Edits to an antibody Fv against a DUF4274 domain-containing protein

The binder covered a loop, the lysine-rich helix following it and a neighbouring helical patch on a DUF4274 domain-containing protein from Erysipelotrichaceae. Binding was never measured; all structures and outcomes were computed predictions.

Target sequence: MTYEDMQKQIDQYNWDDVFEFVKNLLNEPLCDLALAIKIFYLGDGYGFLINGNSCQNAWNTLMQKLYQDILAGKYKNNHPYEIPLTKVQVYKMKKMNIPPVFYEGYEGD

Starting Fv: VH: QVQLVESGGGVVQPGRSLRLSCAASGFTFSDDDMHWVRQAPGKGLEWVALILNSGRFKYYSDSVKGRFTISRDNSKNTLYLQLKSLRPDDTAVYYCVGIEVYEDGYYLEHWGQGTLVTVSS VL: DIQMTQSPSSLSASIGDRVTITCRASRHIGDFLNWYQHKPGRAPKLLIYEASNLQAGVPSRFSGSGSGTDFTFTISSLQPEDFATYYCQQGNSARPAFGGGTKVDIK

Folding the sequences together gives this model.
Amino acid sequence: MTYEDMQKQIDQYNWDDVFEFVKNLLNEPLCDLALAIKIFYLGDGYGFLINGNSCQNAWNTLMQKLYQDILAGKYKNNHPYEIPLTKVQVYKMKKMNIPPVFYEGYEGD
Amino acid sequence: QVQLVESGGGVVQPGRSLRLSCAASGFTFSDDDMHWVRQAPGKGLEWVALILNSGRFKYYSDSVKGRFTISRDNSKNTLYLQLKSLRPDDTAVYYCVGIEVYEDGYYLEHWGQGTLVTVSS
Amino acid sequence: DIQMTQSPSSLSASIGDRVTITCRASRHIGDFLNWYQHKPGRAPKLLIYEASNLQAGVPSRFSGSGSGTDFTFTISSLQPEDFATYYCQQGNSARPAFGGGTKVDIK
């Protein structure tokens, strides 16, 4: 599966489905930080970070693991990316001391 | 002095297209995320679309997804909304909205005067 | 998407009255709720941001409270310029949503 195929598939993914597809994509050798961050925000990562979801469900379990894997450096900067958040959202994350990896992006070089 | 001026509204038949423009001045347009919000006659405000400051990320309400396209030209300080496959329930005043965020978290919202789109046979 | 249920849809009040409007989110949105005033022929005006913070230049008779799913907007003593339609709006996501609005009429 090419990197472009992975991006296309996650863009078309129905988040009301079971999460096995997303878990498999996150474990693909080509999955880098750009794609991991993209998946995180498509799955409502902003809501996960800011609202403190207290429900224990499959979605929360997925998002907790993805959050920790991103923090642990599992995914590398292989492609440039922008963060899909408004300036208001980014400010709120900074105010809450959310780790910068979730709002800084990567320009490449 | 911040100004947002919408244009391109008018009367069109169902199934036709329009392109709305929003000319911005008095602030650094390329720094701000921009929205379109509409209000149908006798109805409340409805969010329509968002484009982030770089122009790369776009979001749409379910009522317009697939029919409307938001875009911006940061070199011309202009926001656009392409309205395709228009329906009578798209009849509304369309506002462009800019959100300015300061370092201390203070928000300034800038709203245009609106442009009327009427979709009728 | 997050739905906002605003009530009442309209009310009649006299100058000097205390006016209370409520807004309920379909899921937890923290404090990311804004309140707007809208008068015919004018652009909407942000009054309250993040549930309870008064926007600069907005009179202190306006206030907001609440968090999570239930929010309240209050005008402590209604003035002639306050007859308008008021909207709540959640800004918790890139897909904001407005409440249905509350029209505040004289009497």
């Amino acid at each position: 599966m090419t990197y472009e195929d992975m991006q296309k598939q996650i863009d078309q993914y129905n988040w009301d489905d079971v999460f096995e597809f997303v878990k498999n994509l996150l474990n693909e050798p080509l999955c880098d930080l750009a794609l991991a961050i993209k998946i995180f925000y498509l799955g409502d990562g902003y809501g996960f970070l800011i609202n403190g979801n207290s429900c224990q469900n499959a979605w929360n379990t997925l998002m907790q693991k993805l959050y920790q894997d991103i923090l642990a450096g599992k995914y590398k900067n292989n492609h440039p990316y922008e963060i899909p958040l408004t300036k208001v959202q980014v400010y709120k994350m900074k105010k809450m001391n959310i780790p910068p990896v979730f709002y800084e992006g990567y320009e490449g070089d | 002095q911040v100004q947002l001026v919408e244009s391109g509204g008018g009367v069109v038949q169902p199934g036709r297209s329009l392109r709305l423009s929003c000319a911005a001045s008095g602030f650094t347009f390329s720094d701000d995320d921009m929205h379109w919000v509409r209000q149908a006659p006798g109805k409340g405000l409805e969010w329509v679309a968002l484009i982030l400051n770089s122009g790369r990320f776009k979001y749409y309400s379910d009522s317009v997804k697939g029919r409307f396209t938001i875009s911006r030209d940061n070199s011309k300080n202009t926001l656009y909304l392409q309205l395709k496959s228009l329906r009578p329930d798209d009849t509304a005043v369309y506002y462009c909205v800019g959100i300015e965020v300061y370092e201390d978290g203070y928000y300034l919202e800038h709203w245009g005067q609106g442009t009327l789109v009427t979709v009728s046979s | 998407d997050i739905q906002m249920t605003q009530s009442p849809s309209s009310l009649s009040a006299s100058i000097g009255d205390r006016v209370t409007i409520t807004c309920r989110a379909s899921r937890h949105i923290g404090d990311f709720l804004n309140w707007y005033q809208h008068k015919p022929g004018r652009a909407p005006k942000l009054l309250i941001y993040e549930a309870s913070n008064l926007q600069a230049g907005v009179p202190s008779r306006f206030s907001g409270s609440g968090s999570g799913t239930d929010f309240t907007f209050t005008i402590s003593s209604l003035q002639p310029e306050d007859f308008a339609t008021y909207y709540c709006q959640q800004g918790n996501s890139a897909r904001p949503a407005f409440g249905g609005g509350t029209k505040v009429d004289i009497k």

Binder residues carry H: (heavy chain) or L: (light chain), and target residues have no prefix. Numbering is sequential along each chain. Each design was built on, and compared with, the working design, the best found so far.

Design 1. Following H:Y107A+L:G30F, predicted binding was greatly reduced. H:Y107 in CDR-H3 had packed against V88, and L:G30 in CDR-L1 had grazed N51. The edited binder could not be placed reliably, so lost packing and crowding by the new phenylalanine were only possible explanations. The starting design was retained.

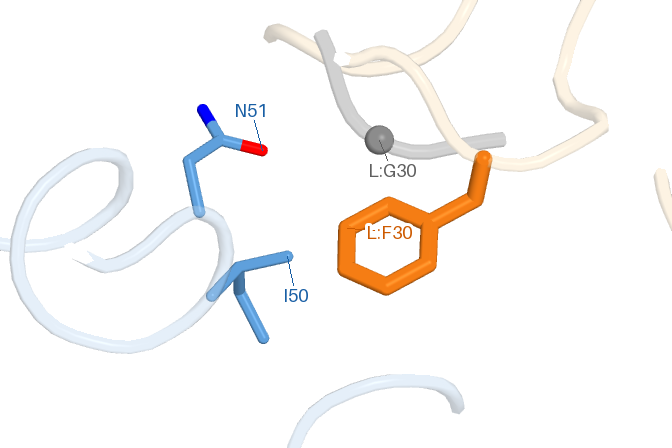
L:G30F near I50 and N51, with the old side chain in gray, the new one in orange and target residues in blue. Each close-up shows one of several predicted models, with close polar atoms joined by dashes; a bond that most other predictions lack is treated as absent in the text.

Design 2. Predicted affinity following H:V101L turned out about the same. The CDR-H3 valine had lain against K87 and V88, whereas leucine kept only K87, and H:Y107 also left V88. The longer side chain brought no evident benefit and was not kept.

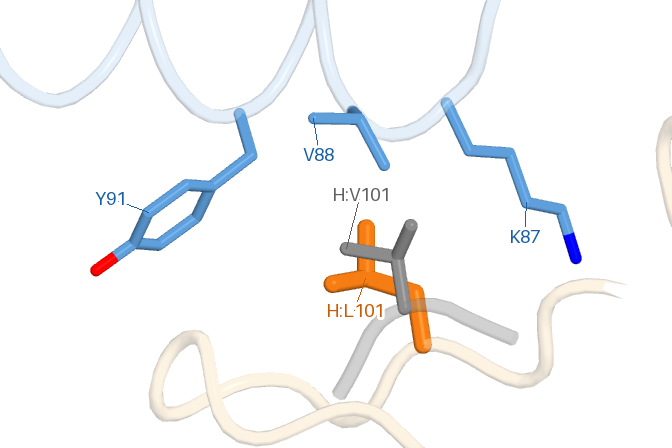
H:V101L with K87, V88 and Y91.

Design 3. There was reason to expect that L:G91V made binding stronger. Glycine at this CDR-L3 position had made no lasting contact, while valine packed on V88. Burying more of that hydrophobic side chain probably outweighed the loss of contacts from H:Y59 to P84, L:R27 to D44 and L:F32 to I50. This became the working design.

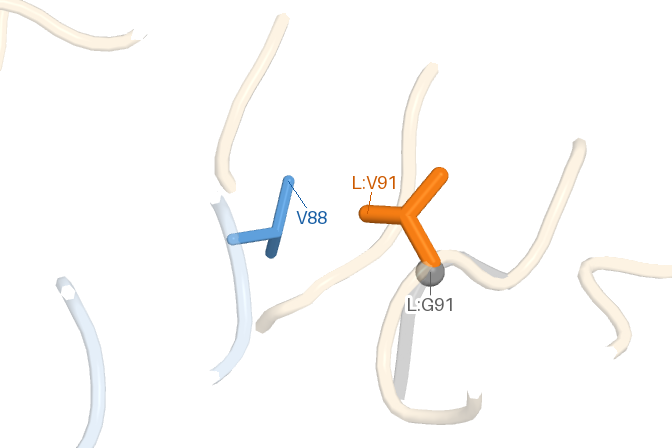
L:G91V beside V88, with the old binder laid onto the new pose.

Design 4. L:F32M+L:N92D could be thought of as a predicted upgrade to binding. Methionine preserved the CDR-L1 packing on V88 and K92. In CDR-L3, asparagine had hydrogen-bonded to K92 and, through its backbone, to Y46 and Q89; aspartate kept the Q89 bond and used its side chain to bond with Y46 and N51. An acid may suit this lysine-rich neighbourhood, but neither edit was tested alone. Both were carried forward.

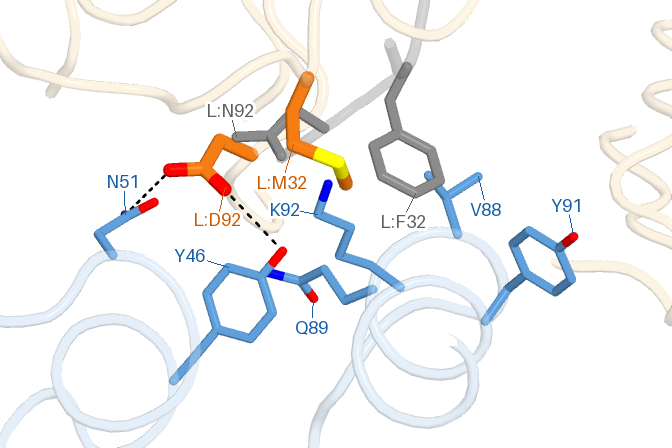
L:F32M+L:N92D with Y46, N51, V88, Q89, Y91 and K92.

Design 5. Against the working design, H:D31E+H:S54A likely tied on predicted binding. The CDR-H1 hydrogen bond to K87 survived, as it came from the binder's backbone. Alanine in CDR-H2 gave up the serine's hydrogen bond to E82, while L:E50 gained one to Y91. Neither edit was kept.

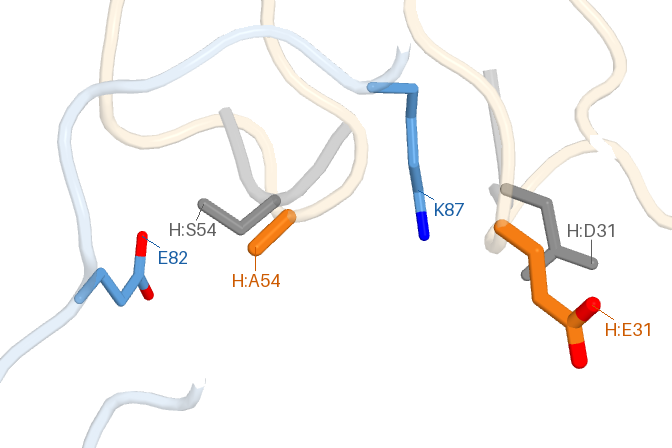
H:D31E+H:S54A with E82 and K87.

Design 6. Computationally, the binder carrying H:R56V+H:Y102V+L:D92T bound comparably to the working design. Valine rested on E82 as H:R56 had, and a faint contact from H:Y102 to Y91 disappeared. Threonine lost the bonds to Y46 and N51 but kept the backbone bond to Q89, suggesting that the aspartate was not essential here. The working design stood.

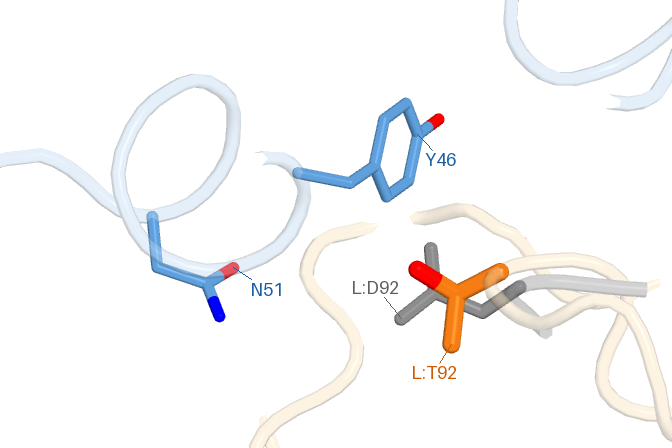
L:D92T with Y46 and N51.

Design 7. Following H:L50D+H:L52H, modelled binding fell sharply. In CDR-H2, H:L52 had packed along P84, L85 and T86, but histidine only brushed the loop. Aspartate lost the slight contact of H:L50 with T86. Polar replacements probably suited this largely nonpolar stretch poorly, though their effects could not be separated. Both were discarded.

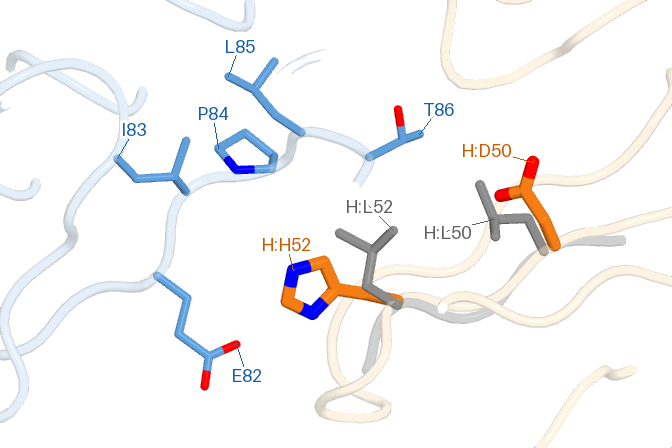
H:L50D+H:L52H beside the target loop from E82 to T86.

Design 8. Predicted affinity following H:N53H+H:Y107M+L:N53K turned out higher. Methionine took over the tyrosine's packing on V88. Neither asparagine had held a steady contact; H:H53 now grazed K87, and L:K53 grazed Y91. The salt bridge of L:D31 moved from K92 to K95, while L:D92 paired with K92 and packed on Y46. This rearranged charge pairing may have helped, but no single edit could be credited. All three entered the working design.

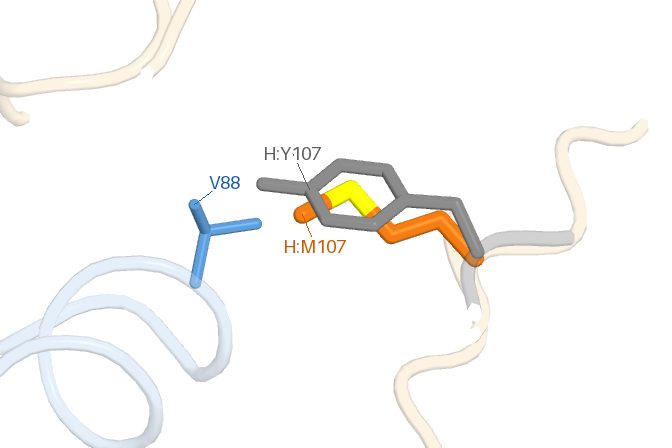
H:Y107M beside V88.

Design 9. H:S54N+H:K58Q was expected to make binding neither stronger nor weaker. Asparagine kept the serine's hydrogen bond to E82 and added packing there, while H:58 stayed clear of the target. Elsewhere, H:H53 settled on K87, but the salt bridge from H:E103 to K94 was lost. The pair was not adopted.

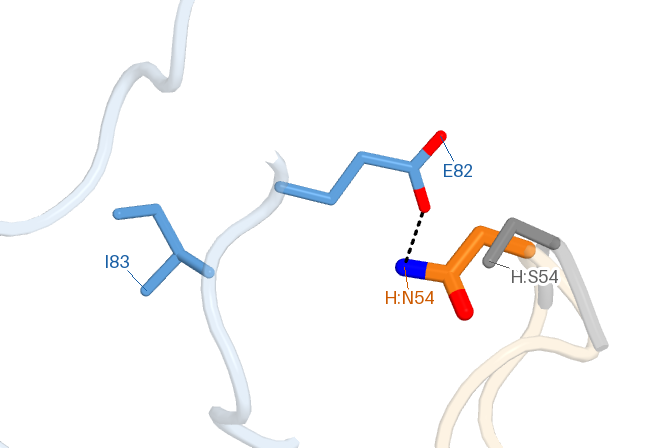
H:S54N with E82 and I83.

Design 10. H:S54N alone amounted to a neutral edit for predicted binding. It again bonded to and packed on E82, with the same gain at K87 and loss at K94. With design 5, this suggested that H:54 accepted several small side chains. Serine was retained.

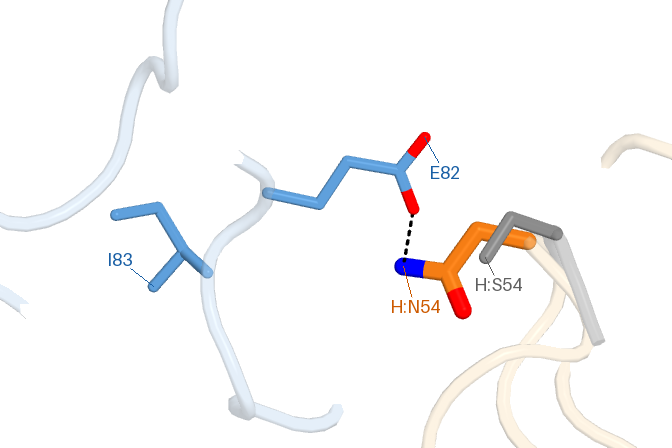
H:S54N with E82 and I83.

Design 11. Against the working design, H:S54N+H:Y102D likely drew level in the model. Asparagine behaved as before, and the CDR-H3 aspartate lost the tyrosine's light contact with Y91. New packing on T86 and K87 may have offset contacts lost at K94 and Y46. Neither edit was kept.

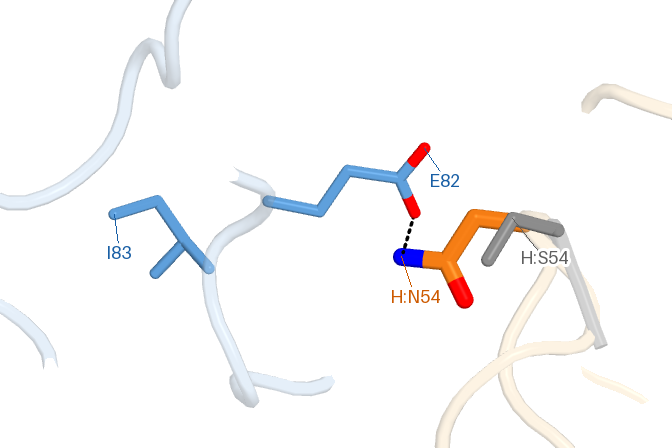
H:S54N with E82 and I83.

Design 12. Computationally, the binder carrying H:D33S+L:D92E bound far less favorably than the working design. H:D33 in CDR-H1 had hydrogen-bonded to the K87 backbone, whereas serine made no steady contact. Glutamate stayed against Y46 but lost the salt bridge to K92. Because L:92 had tolerated threonine earlier, H:D33S was the likelier cause, though unproven. Both were rejected.

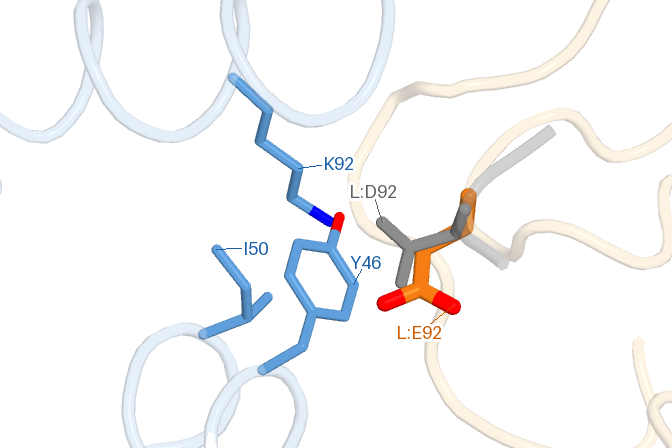
L:D92E with Y46, I50 and K92.

Design 13. Following H:R56H+H:E103D+H:G105A, predicted binding was essentially unaltered. Histidine bonded to and packed on E82, which arginine had only skimmed. In CDR-H3, the shorter acid still paired with K94, and alanine lost the glycine's marginal contact with Y91. Closer contact with E82 again brought no evident gain, and the working design stood.

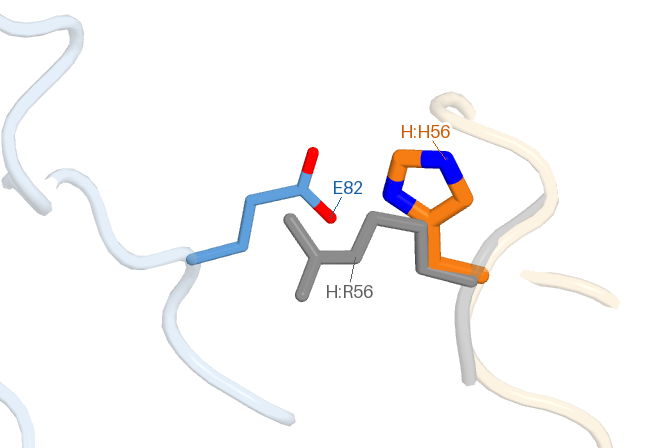
H:R56H beside E82.

Design 14. Predicted affinity following H:D33Q+H:L52M turned out much lower. Glutamine kept the bond to the K87 backbone, added one to the L85 backbone and packed on T86, while methionine covered the same residues as leucine. H:D32 gained a salt bridge to K87, and H:E103 lost its own to K94. These contacts did not explain so large a drop; the charge or exact shape of the original residues may have mattered. Both edits were dropped.

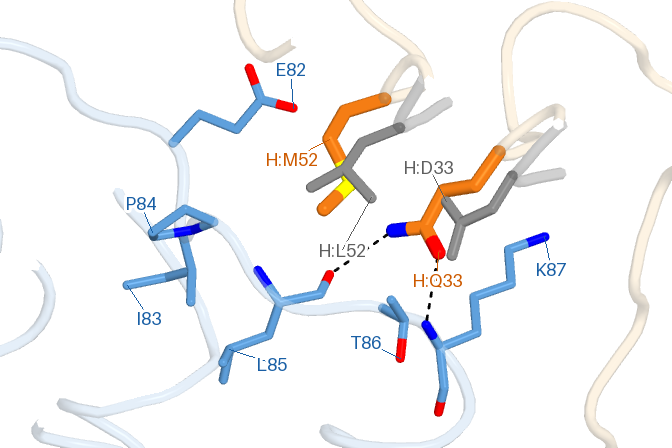
H:D33Q+H:L52M beside target residues E82 to K87.

Design 15. There was reason to expect that H:D33Y+L:H28T made binding weaker. Tyrosine packed on T86 and V88 but gave up the bond to the K87 backbone. Threonine in CDR-L1 packed on N51, which histidine had scarcely reached. Added packing apparently did not replace a short acid at H:33, although that edit was not isolated. Neither was kept.

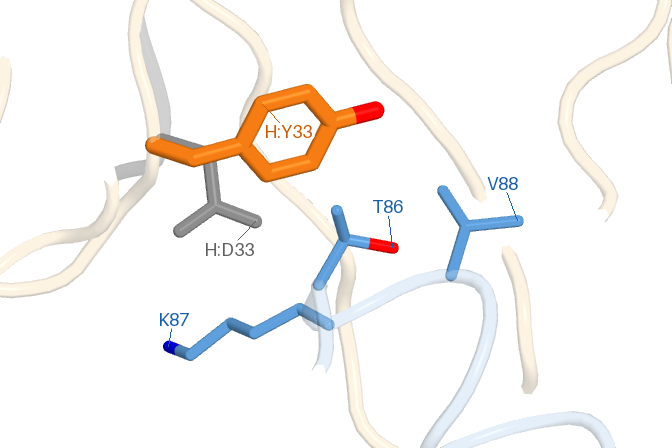
H:D33Y with T86, K87 and V88.

Design 16. H:R56G+L:V91F could be regarded as neutral for predicted binding. Glycine, like arginine, lay at the fringe of E82. Phenylalanine packed on V88 as valine had, while L:D92 lost its backbone bond to Q89. The site seemed to accept a larger hydrophobic group without rewarding it, and the working design stood.

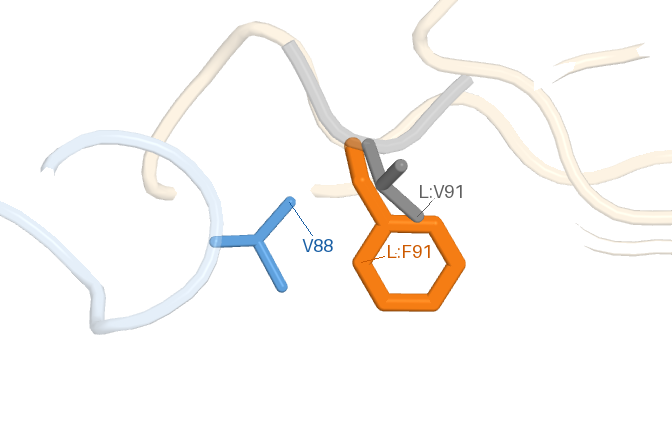
L:V91F beside V88.

Design 17. Against the working design, H:Y102D likely tied on computed binding. The faint Y91 contact vanished, as in design 11. H:E100 gained a salt bridge to K87, while those to K92 and K94 were lost, perhaps an even exchange. The edit was not adopted.

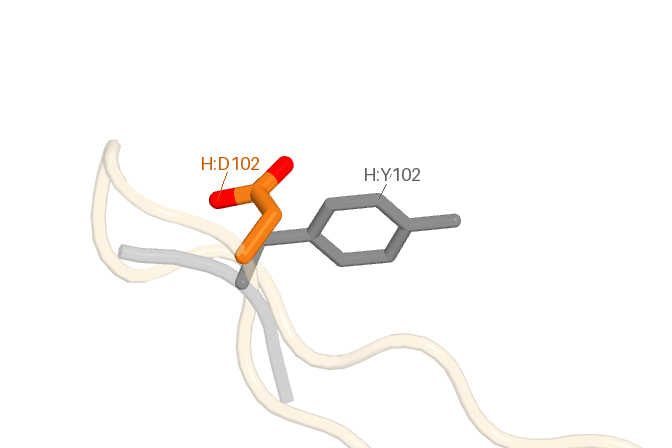
H:Y102D, with no target residue close enough to be drawn.

Design 8 was the best overall, carrying H:N53H+H:Y107M+L:F32M+L:N53K+L:G91V+L:N92D. It had a confidently modelled interface and was predicted to bind far better than the starting design.

Final Fv: VH: QVQLVESGGGVVQPGRSLRLSCAASGFTFSDDDMHWVRQAPGKGLEWVALILHSGRFKYYSDSVKGRFTISRDNSKNTLYLQLKSLRPDDTAVYYCVGIEVYEDGYMLEHWGQGTLVTVSS VL: DIQMTQSPSSLSASIGDRVTITCRASRHIGDMLNWYQHKPGRAPKLLIYEASKLQAGVPSRFSGSGSGTDFTFTISSLQPEDFATYYCQQVDSARPAFGGGTKVDIK

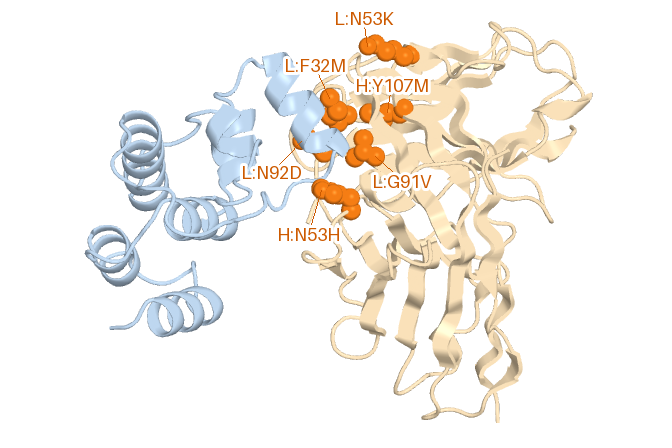
The final complex, with the target in pale blue, the binder in pale orange and side chains that differ from the start as orange spheres.

The predictions favored hydrophobic side chains around V88, supplied by H:V101, H:M107, L:M32 and L:V91; L:G91V was the only edit shown to help by itself. Along P84 to T86 they favored leucine at H:52, with H:F57 against P84, and at the K87 backbone they favored aspartate at H:33. Acids at L:92, H:103, L:31 and L:50 met K92, K94 and K95, although individual salt bridges came and went with little predicted effect. H:54, H:56 and H:102 tolerated varied side chains, and extra contact with E82 offered no clear advantage. The predictions argued against replacing H:D33 or H:L52, and against combining a truncated H:107 with a bulky L:30, with the caution that each of these losses came from paired edits.